A glutamate in a loop of ribosomal protein L23a, from Boreoeutheria, offered a binder two things at once: a backbone to pair with and a negative charge. Beside it, a strand and a helix presented a largely hydrophobic surface. A nanobody (VHH) directed at this site was mutated stepwise, each variant being made from the best design so far, the current lead. All structures and binding outcomes described here were computed, not measured.

The target sequence was: MKKIEDNNTLVFIVEVKANKHQIKQAVKKLYDIDVAKVNTLIRPDGEKKAYVRLTPDYDALDVANKIGII

The starting nanobody was: QVQLVESGGGVVQPGRSLRLSCAASGSISSFKVLGWYRQAPGKQRELVASIATIVGITNYADSVKGRFTISRDNSKNTMYLQMNSLKPEDTAVYYCYASLNGRPYPSPDDPNAYWGQGTQVTVSS

A model of the two together, with the target as the first chain:
């Protein structure tokens, strides 16, 4: 699964019941980063993906490396 | 305090499955991140899988993705690692951990993180 997308965005798998606000707050608290926007989709296999765009002060590749998802 | 005890390790042939368990002496619902690390001889400890308890954010090492699944059962205060299609390179001591502050990569000295003692998994023909 691709963990980084274009436009400074990290990709996470989350619980289906989690809404965008919960995801934004969880990511901010878990990783000490600022989040510009969250978009979600549910794949055909039932997994929910969260696309978490970071603010310009944070680089998605650097954050992914620092938190150990790559 | 909270104690974590791993079980389910053993010696298995390549291609087989194991399920590791991590039982907690206290409630696991108070932790923000639960996870598994492993350490092979002569290597640094590496993240295998983690799950955030609030929104269920999961992370897997690329080497185990699609083969391993992390899960939890709050009613049993237990988390699990289902390991399918095991390979010799999966041989390691597996440690469960639980973090109060949500850090997926806790330091050894982090007062908000708890570690188990480890369970050996050996994959060999």
């Amino acid at each position: 699964m691709k963990k980084i997308e274009d436009n400074n965005t990290l990709v996470f798998i989350v619980e289906v019941k989690a809404n965008k606000h919960q995801i934004k707050q969880a990511v901010k608290k878990l990783y000490d980063i600022d989040v510009a926007k969250v978009n979600t989709l549910i794949r055909p296999d039932g997994e929910k993906k969260a696309y978490v765009r970071l603010t310009p002060d944070y680089d998605a590749l650097d954050v992914a490396n620092k938190i150990g998802i790559i | 305090q909270v104690q974590l005890v791993e079980s389910g390790g053993g010696v298995v042939q390549p291609g087989r499955s194991l399920r590791l368990s991590c039982a907690a002496s206290g409630s696991i619902s108070s932790f923000k991140v639960l996870g598994w690390y492993r350490q092979a001889p002569g290597k640094q400890r590496e993240l295998v899988a983690s799950i955030a308890t609030i929104v269920g954010i999961t992370n897997y090492a690329d080497s185990v993705k699609g083969r391993f699944t992390i899960s939890r059962d709050n009613s049993k205060n237990t988390m699990y690692l289902q390991m399918n299609s095991l390979k010799p390179e999966d041989t390691a001591v597996y440690y469960c951990y639980a973090s109060l502050n949500g850090r997926p990569y806790p330091s050894p000295d982090d007062p908000n993180a708890y570690w188990g003692q480890g369970t050996q998994v050996t994959v060999s023909s």

Residues were numbered sequentially along each chain, without an antibody numbering scheme. In the starting model, the glutamate, E15, formed a salt bridge with binder framework residue R72 and a backbone hydrogen bond with V55 of CDR2. Binder T58 made a second backbone hydrogen bond, to target I13, while CDR3 met the target through P104.

The first variant combined V55->I and P104->I. Besides bonding to E15, V55 had rested against target A18, Q22 and A26, and P104 had lain on target Y31 and I67. The variant was predicted to bind worse, and its placement on the target was uncertain. An extra methyl group may have crowded position 55, or losing proline may have loosened CDR3, but the two effects could not be separated.

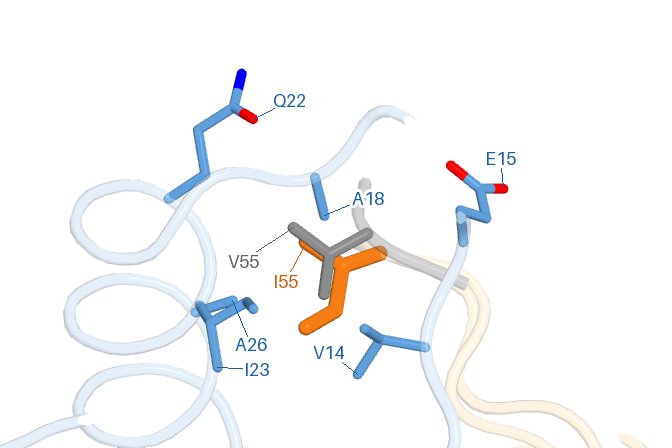
V55->I is shown among target E15, A18, Q22 and A26, with the old side chain gray, the new one orange and target residues blue. Only one of the repeated predictions is pictured each time, with dashes for its possible hydrogen bonds; the description keeps to bonds found in a majority of the models.

Next came I57->Y with G102->L. Binder I57 had packed against target F12, whereas G102 had only grazed target L30. Together the mutations were predicted to be harmful, so the starting design remained the current lead. No reliable binding geometry emerged. Both changes added bulk, which this arrangement of the loops may not have accommodated.

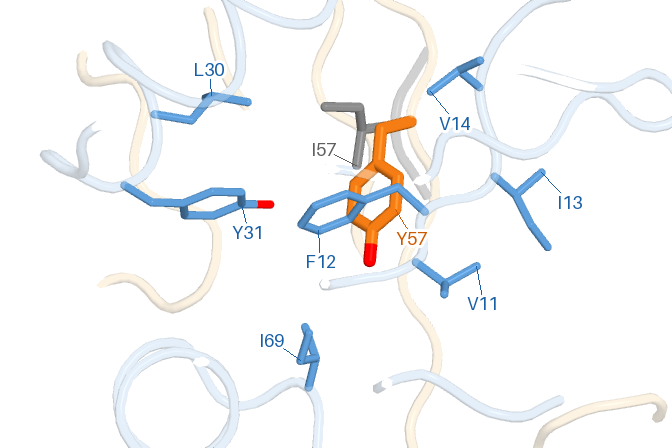
I57->Y is shown near target F12, V14, L30 and Y31, with the variant laid onto the earlier design's pose.

G56->T was then paired with I57->F. The glycine had lightly touched target I13, V14 and E15, beside the isoleucine's contact with target F12. This variant was predicted to bind worse and could not be placed with confidence. Both positions lay between the two backbone hydrogen bonds of CDR2, where a branched threonine or an aromatic ring might have disturbed the pairing.

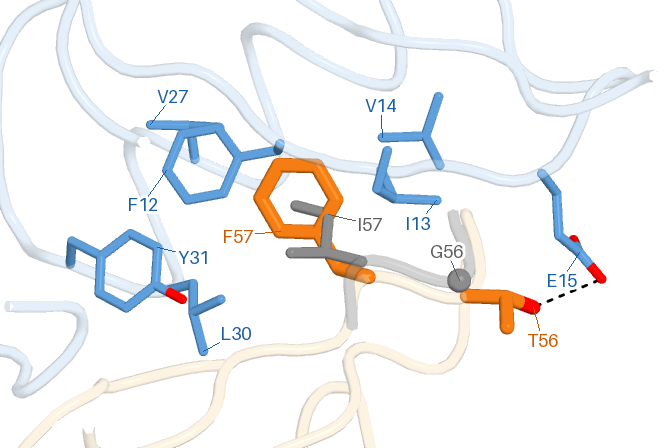
I57->F and G56->T are shown alongside target F12, I13, V14 and E15.

Y105->F removed a hydroxyl from a CDR3 residue that had made no consistent contact with the target. The variant was predicted to bind far better and became the current lead. F105 itself only brushed target G68, but binder K32, I54 and P104 gained packing against target L30, K29 and I69, respectively, while binder K65 left target M1. The benefit was probably indirect, perhaps arising from how the loops settled against the surface.

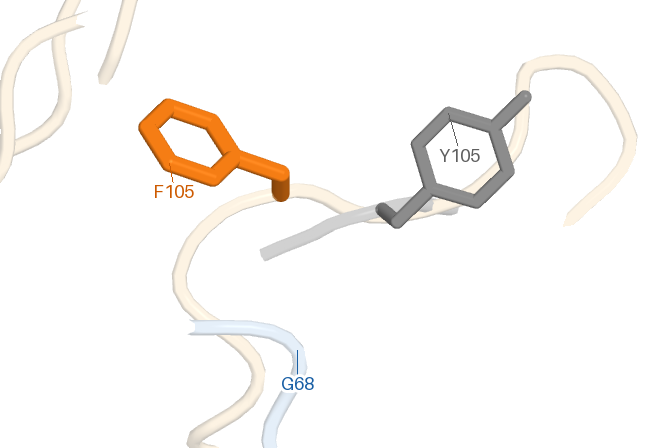
Y105->F is shown near target G68, with the old binder laid onto the new pose.

On the F105 background, G56->S and N59->T altered two residues with only faint contacts, the first to target I13, V14 and E15 and the second to target K3 and I69. The pair was predicted to be very harmful, leaving no dependable model of the complex. Such light contacts did not explain so large a loss, although a change in the shape of CDR2 might have.

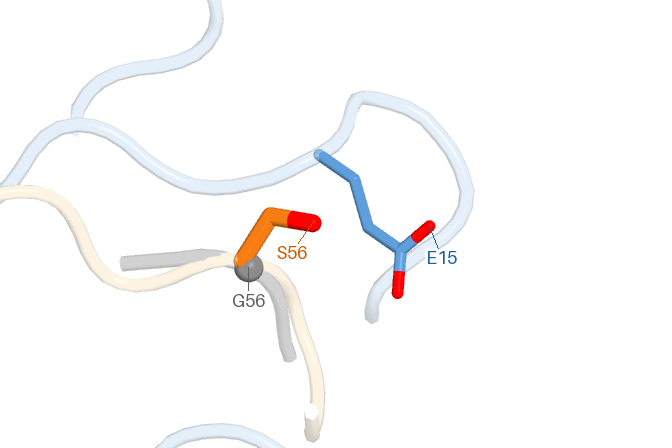
G56->S is shown beside target E15.

Another variant joined I57->Y to G102->F. In the current lead, I57 lay against target F12, and G102 skimmed target L30 and Y31. Binding was predicted to be far worse, and the new contacts could not be established. Tyrosine at 57 had now appeared in two unfavorable variants, but each also enlarged position 102, so tyrosine could not be blamed alone.

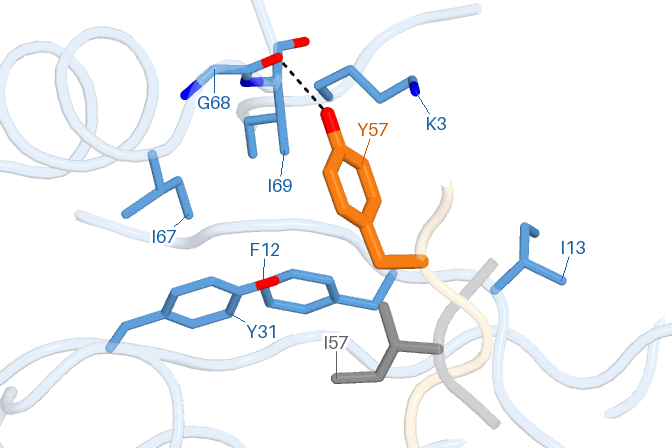
I57->Y is shown with target F12, I13, Y31 and I69.

V55->I was next combined with P111->D. The valine had bonded to the backbone of target E15 and nestled among target A18, Q22 and A26, while the proline had no lasting target contact. This variant was predicted to bind far worse, with no trustworthy placement. A tight space around position 55 would fit both results for isoleucine there, although replacing a CDR3 proline with a charged residue could also have contributed.

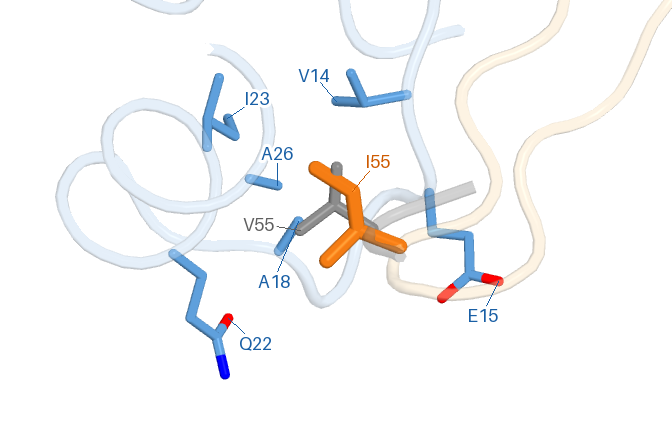
V55->I is shown among target A18, Q22, I23 and A26.

G56->E was made alone, at the glycine that skirted target I13, V14 and E15. The mutation was predicted to be very harmful, and the nanobody no longer had a well-defined position. Repulsion from E15 was one possible cause. Another, which would also cover the threonine and serine variants, was that the loop needed glycine's small size or its access to unusual backbone angles.

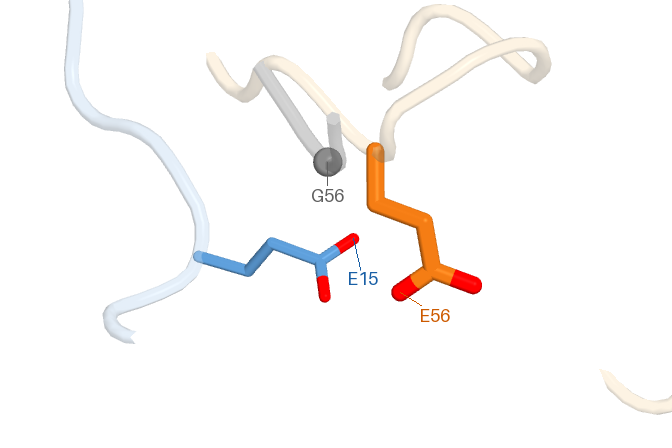
G56->E is shown next to target E15.

P104->F replaced the proline that now rested on target I67 and I69. The resulting nanobody was predicted to bind far worse, and no convincing complex was obtained. The mutation removed a backbone constraint and introduced a large ring, which may have found no suitable seat with the rest of the loop unchanged.

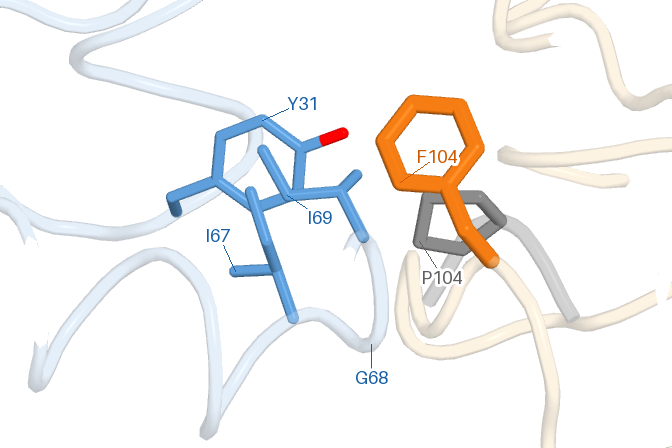
P104->F is shown with target Y31, I67, G68 and I69.

G102->L and P104->F were then made together. G102 had been in slight contact with target L30 and Y31, and P104 had packed against target I67 and I69. This variant was predicted to bind far better, and both mutations joined F105 in the current lead. The nanobody shifted, placing L102 against target A26, K29 and L30, and F104 against target L30 and Y31. Binder I54 moved from target A26 and K29 to Q22, binder I57 reached target V14, and binder K65 formed a hydrogen bond to the backbone of target G68. Binder K32 lost its contact with target L30.

Because P104->F alone had been unfavorable, adding the leucine made the difference, although leucine was never tested by itself. The two side chains probably formed a joint hydrophobic patch around L30 that supported the new orientation. A mutation's predicted value could thus depend strongly on its neighbors.

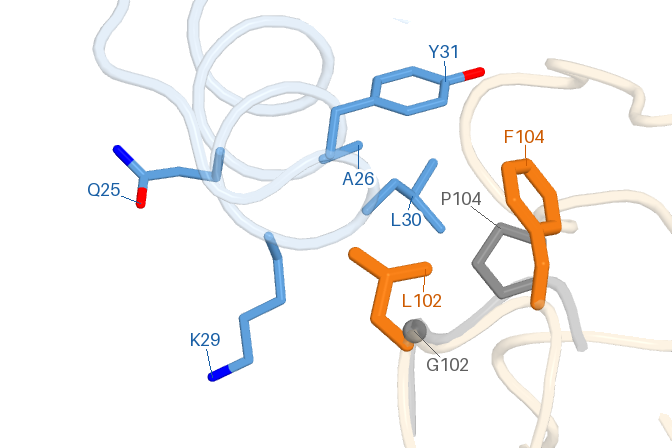
G102->L and P104->F are shown with target A26, K29, L30 and Y31, with the old binder laid onto the new pose.

The same positions were changed again by L102->P and F104->I. The leucine had covered target A26, K29 and L30, and the phenylalanine target L30 and Y31. These mutations were predicted to be very harmful, and the binding geometry became uncertain. Proline may have bent the loop while offering less reach, and isoleucine may have been a poor substitute for a broad, flat ring.

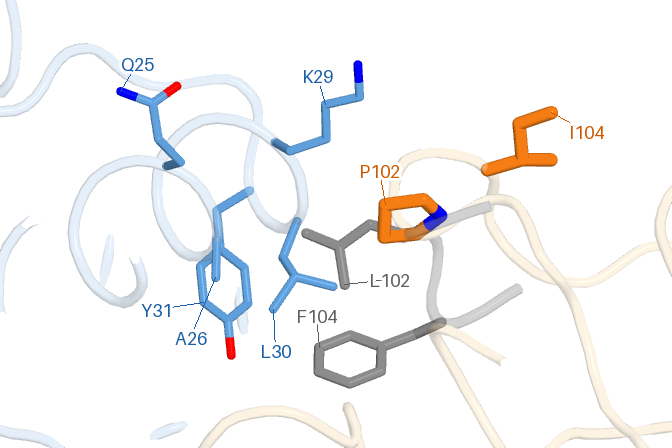
L102->P and F104->I are shown near target A26, K29, L30 and Y31, with the variant laid onto the earlier design's pose.

G56->A and F104->Y added a methyl group and a hydroxyl, respectively. G56 had grazed target I13 and E15, while F104 had lain against target L30 and Y31. The variant was predicted to bind far worse and could not be positioned reliably. Alanine may have strained CDR2, or the hydroxyl may have been costly to bury, but neither mutation was tested separately.

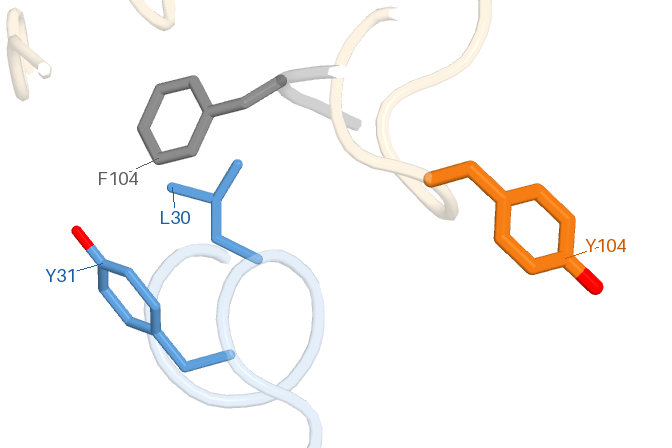
F104->Y is shown beside target L30 and Y31, with the variant laid onto the earlier design's pose.

F104->T exchanged the ring on target L30 and Y31 for a small polar side chain. This single mutation was predicted to be very harmful. T104 kept only a glancing contact with L30 and no longer packed against Y31, which suggested that the position needed a large hydrophobic surface in this orientation.

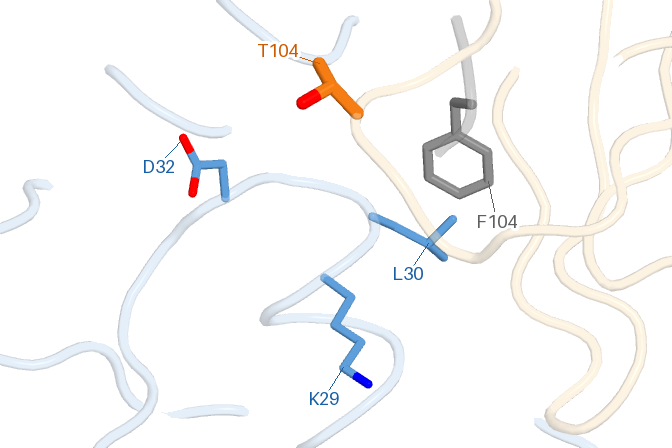
F104->T is shown with target K29, L30 and D32, with the old binder laid onto the new pose.

I54->T was coupled with L102->F. Binder I54 had leaned on target Q22, and L102 on target A26, K29 and L30. The variant was predicted to bind worse than the current lead. F102 retained the leucine's partners, whereas T54 only brushed target E15, A18 and Q22. Reduced packing at 54 was a plausible cause, though a poorer fit of the ring at 102 could not be excluded.

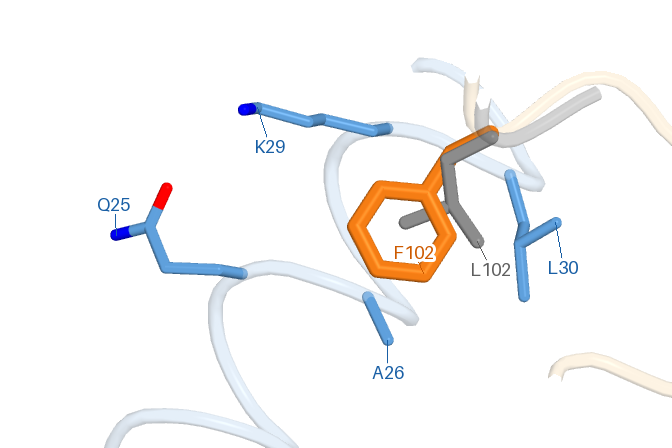
L102->F is shown against target Q25, A26, K29 and L30.

K32->D in CDR1 and P106->V in CDR3 changed two binder residues that had no persistent target contact in the current lead. The pair was predicted to be helpful, and both were carried forward. Neither new residue engaged the target steadily, but binder I57 gained packing against target L30. Altered charge or loop flexibility might have helped, but the contacts did not reveal the cause or which mutation mattered.

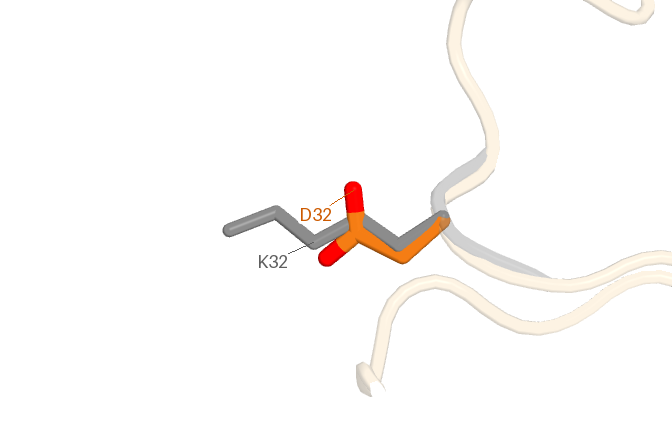
Binder mutation K32->D is shown, with no target residue close enough to be drawn.

I57->P replaced a side chain that by now touched target F12, V14 and L30. Binding was predicted to be far worse, with no credible placement of the nanobody. Proline's short ring probably could not span that hydrophobic surface, and its restricted backbone may have disrupted the run of CDR2 along the target strand.

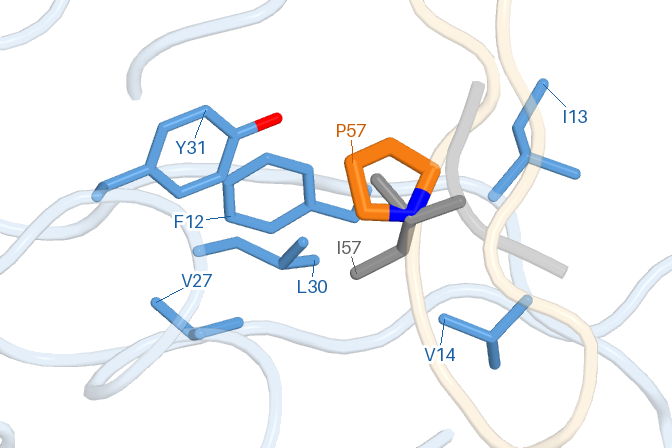
I57->P is shown near target F12, V14 and L30, with the variant laid onto the earlier design's pose.

G56->K put a positive charge where glycine had lightly touched target I13 and E15. The mutation was predicted to be very harmful. K56 packed against E15, but binder R72 lost its salt bridge to that glutamate, and binder V55 lost contact with target A18. The lysine appeared to displace existing interactions. Since both charges had been unfavorable as single mutations at 56, space or backbone shape offered a better explanation than charge alone.

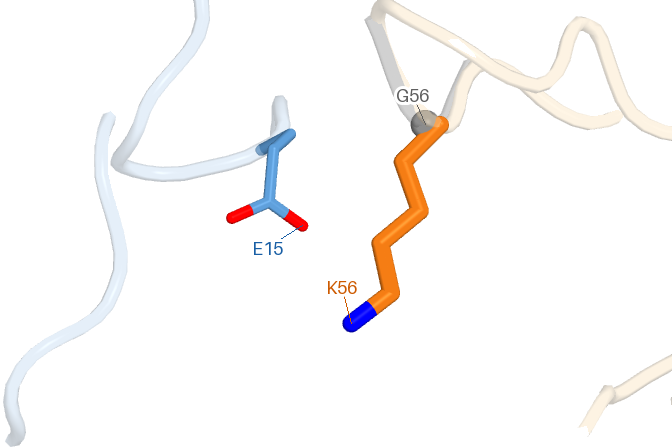
G56->K is shown beside target E15.

The best design overall carried K32->D, G102->L, P104->F, Y105->F and P106->V. It was predicted to bind far better than the starting nanobody, and its interface was modelled with confidence.

Its sequence was: QVQLVESGGGVVQPGRSLRLSCAASGSISSFDVLGWYRQAPGKQRELVASIATIVGITNYADSVKGRFTISRDNSKNTMYLQMNSLKPEDTAVYYCYASLNLRFFVSPDDPNAYWGQGTQVTVSS

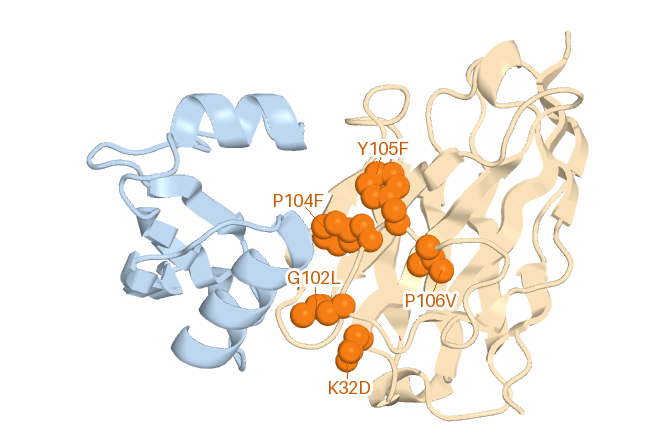
The whole final complex is shown with the target pale blue, the binder pale orange and the side chains that differ from the start as orange spheres.

Taken together, the predictions favored a binder that laid a compact CDR2 beside target E15 and surrounded target L30 with hydrophobic side chains. In CDR2, this meant valine at 55, bonded to the backbone of target E15 and fitted among target A18, Q22, I23 and A26, followed by glycine at 56. Isoleucines flanked them, with I54 on target Q22 and I57 across target F12, V14 and L30. In CDR3, the predictions favored leucine at 102 together with phenylalanine at 104, covering target A26, K29, L30 and Y31, and phenylalanine over tyrosine at 105. The framework supplied polar contacts from R72 to target E15 and from K65 to target G68, although neither binder position was varied.

The clearest changes to avoid, according to the predictions, were a long charged side chain at 56, proline at 57, a small polar residue at 104, and phenylalanine at 104 without its leucine partner. Even small side chains at 56, isoleucine at 55, aromatic rings at 57 and threonine at 54 were also disfavored, though with less certainty because each was tested only alongside another mutation.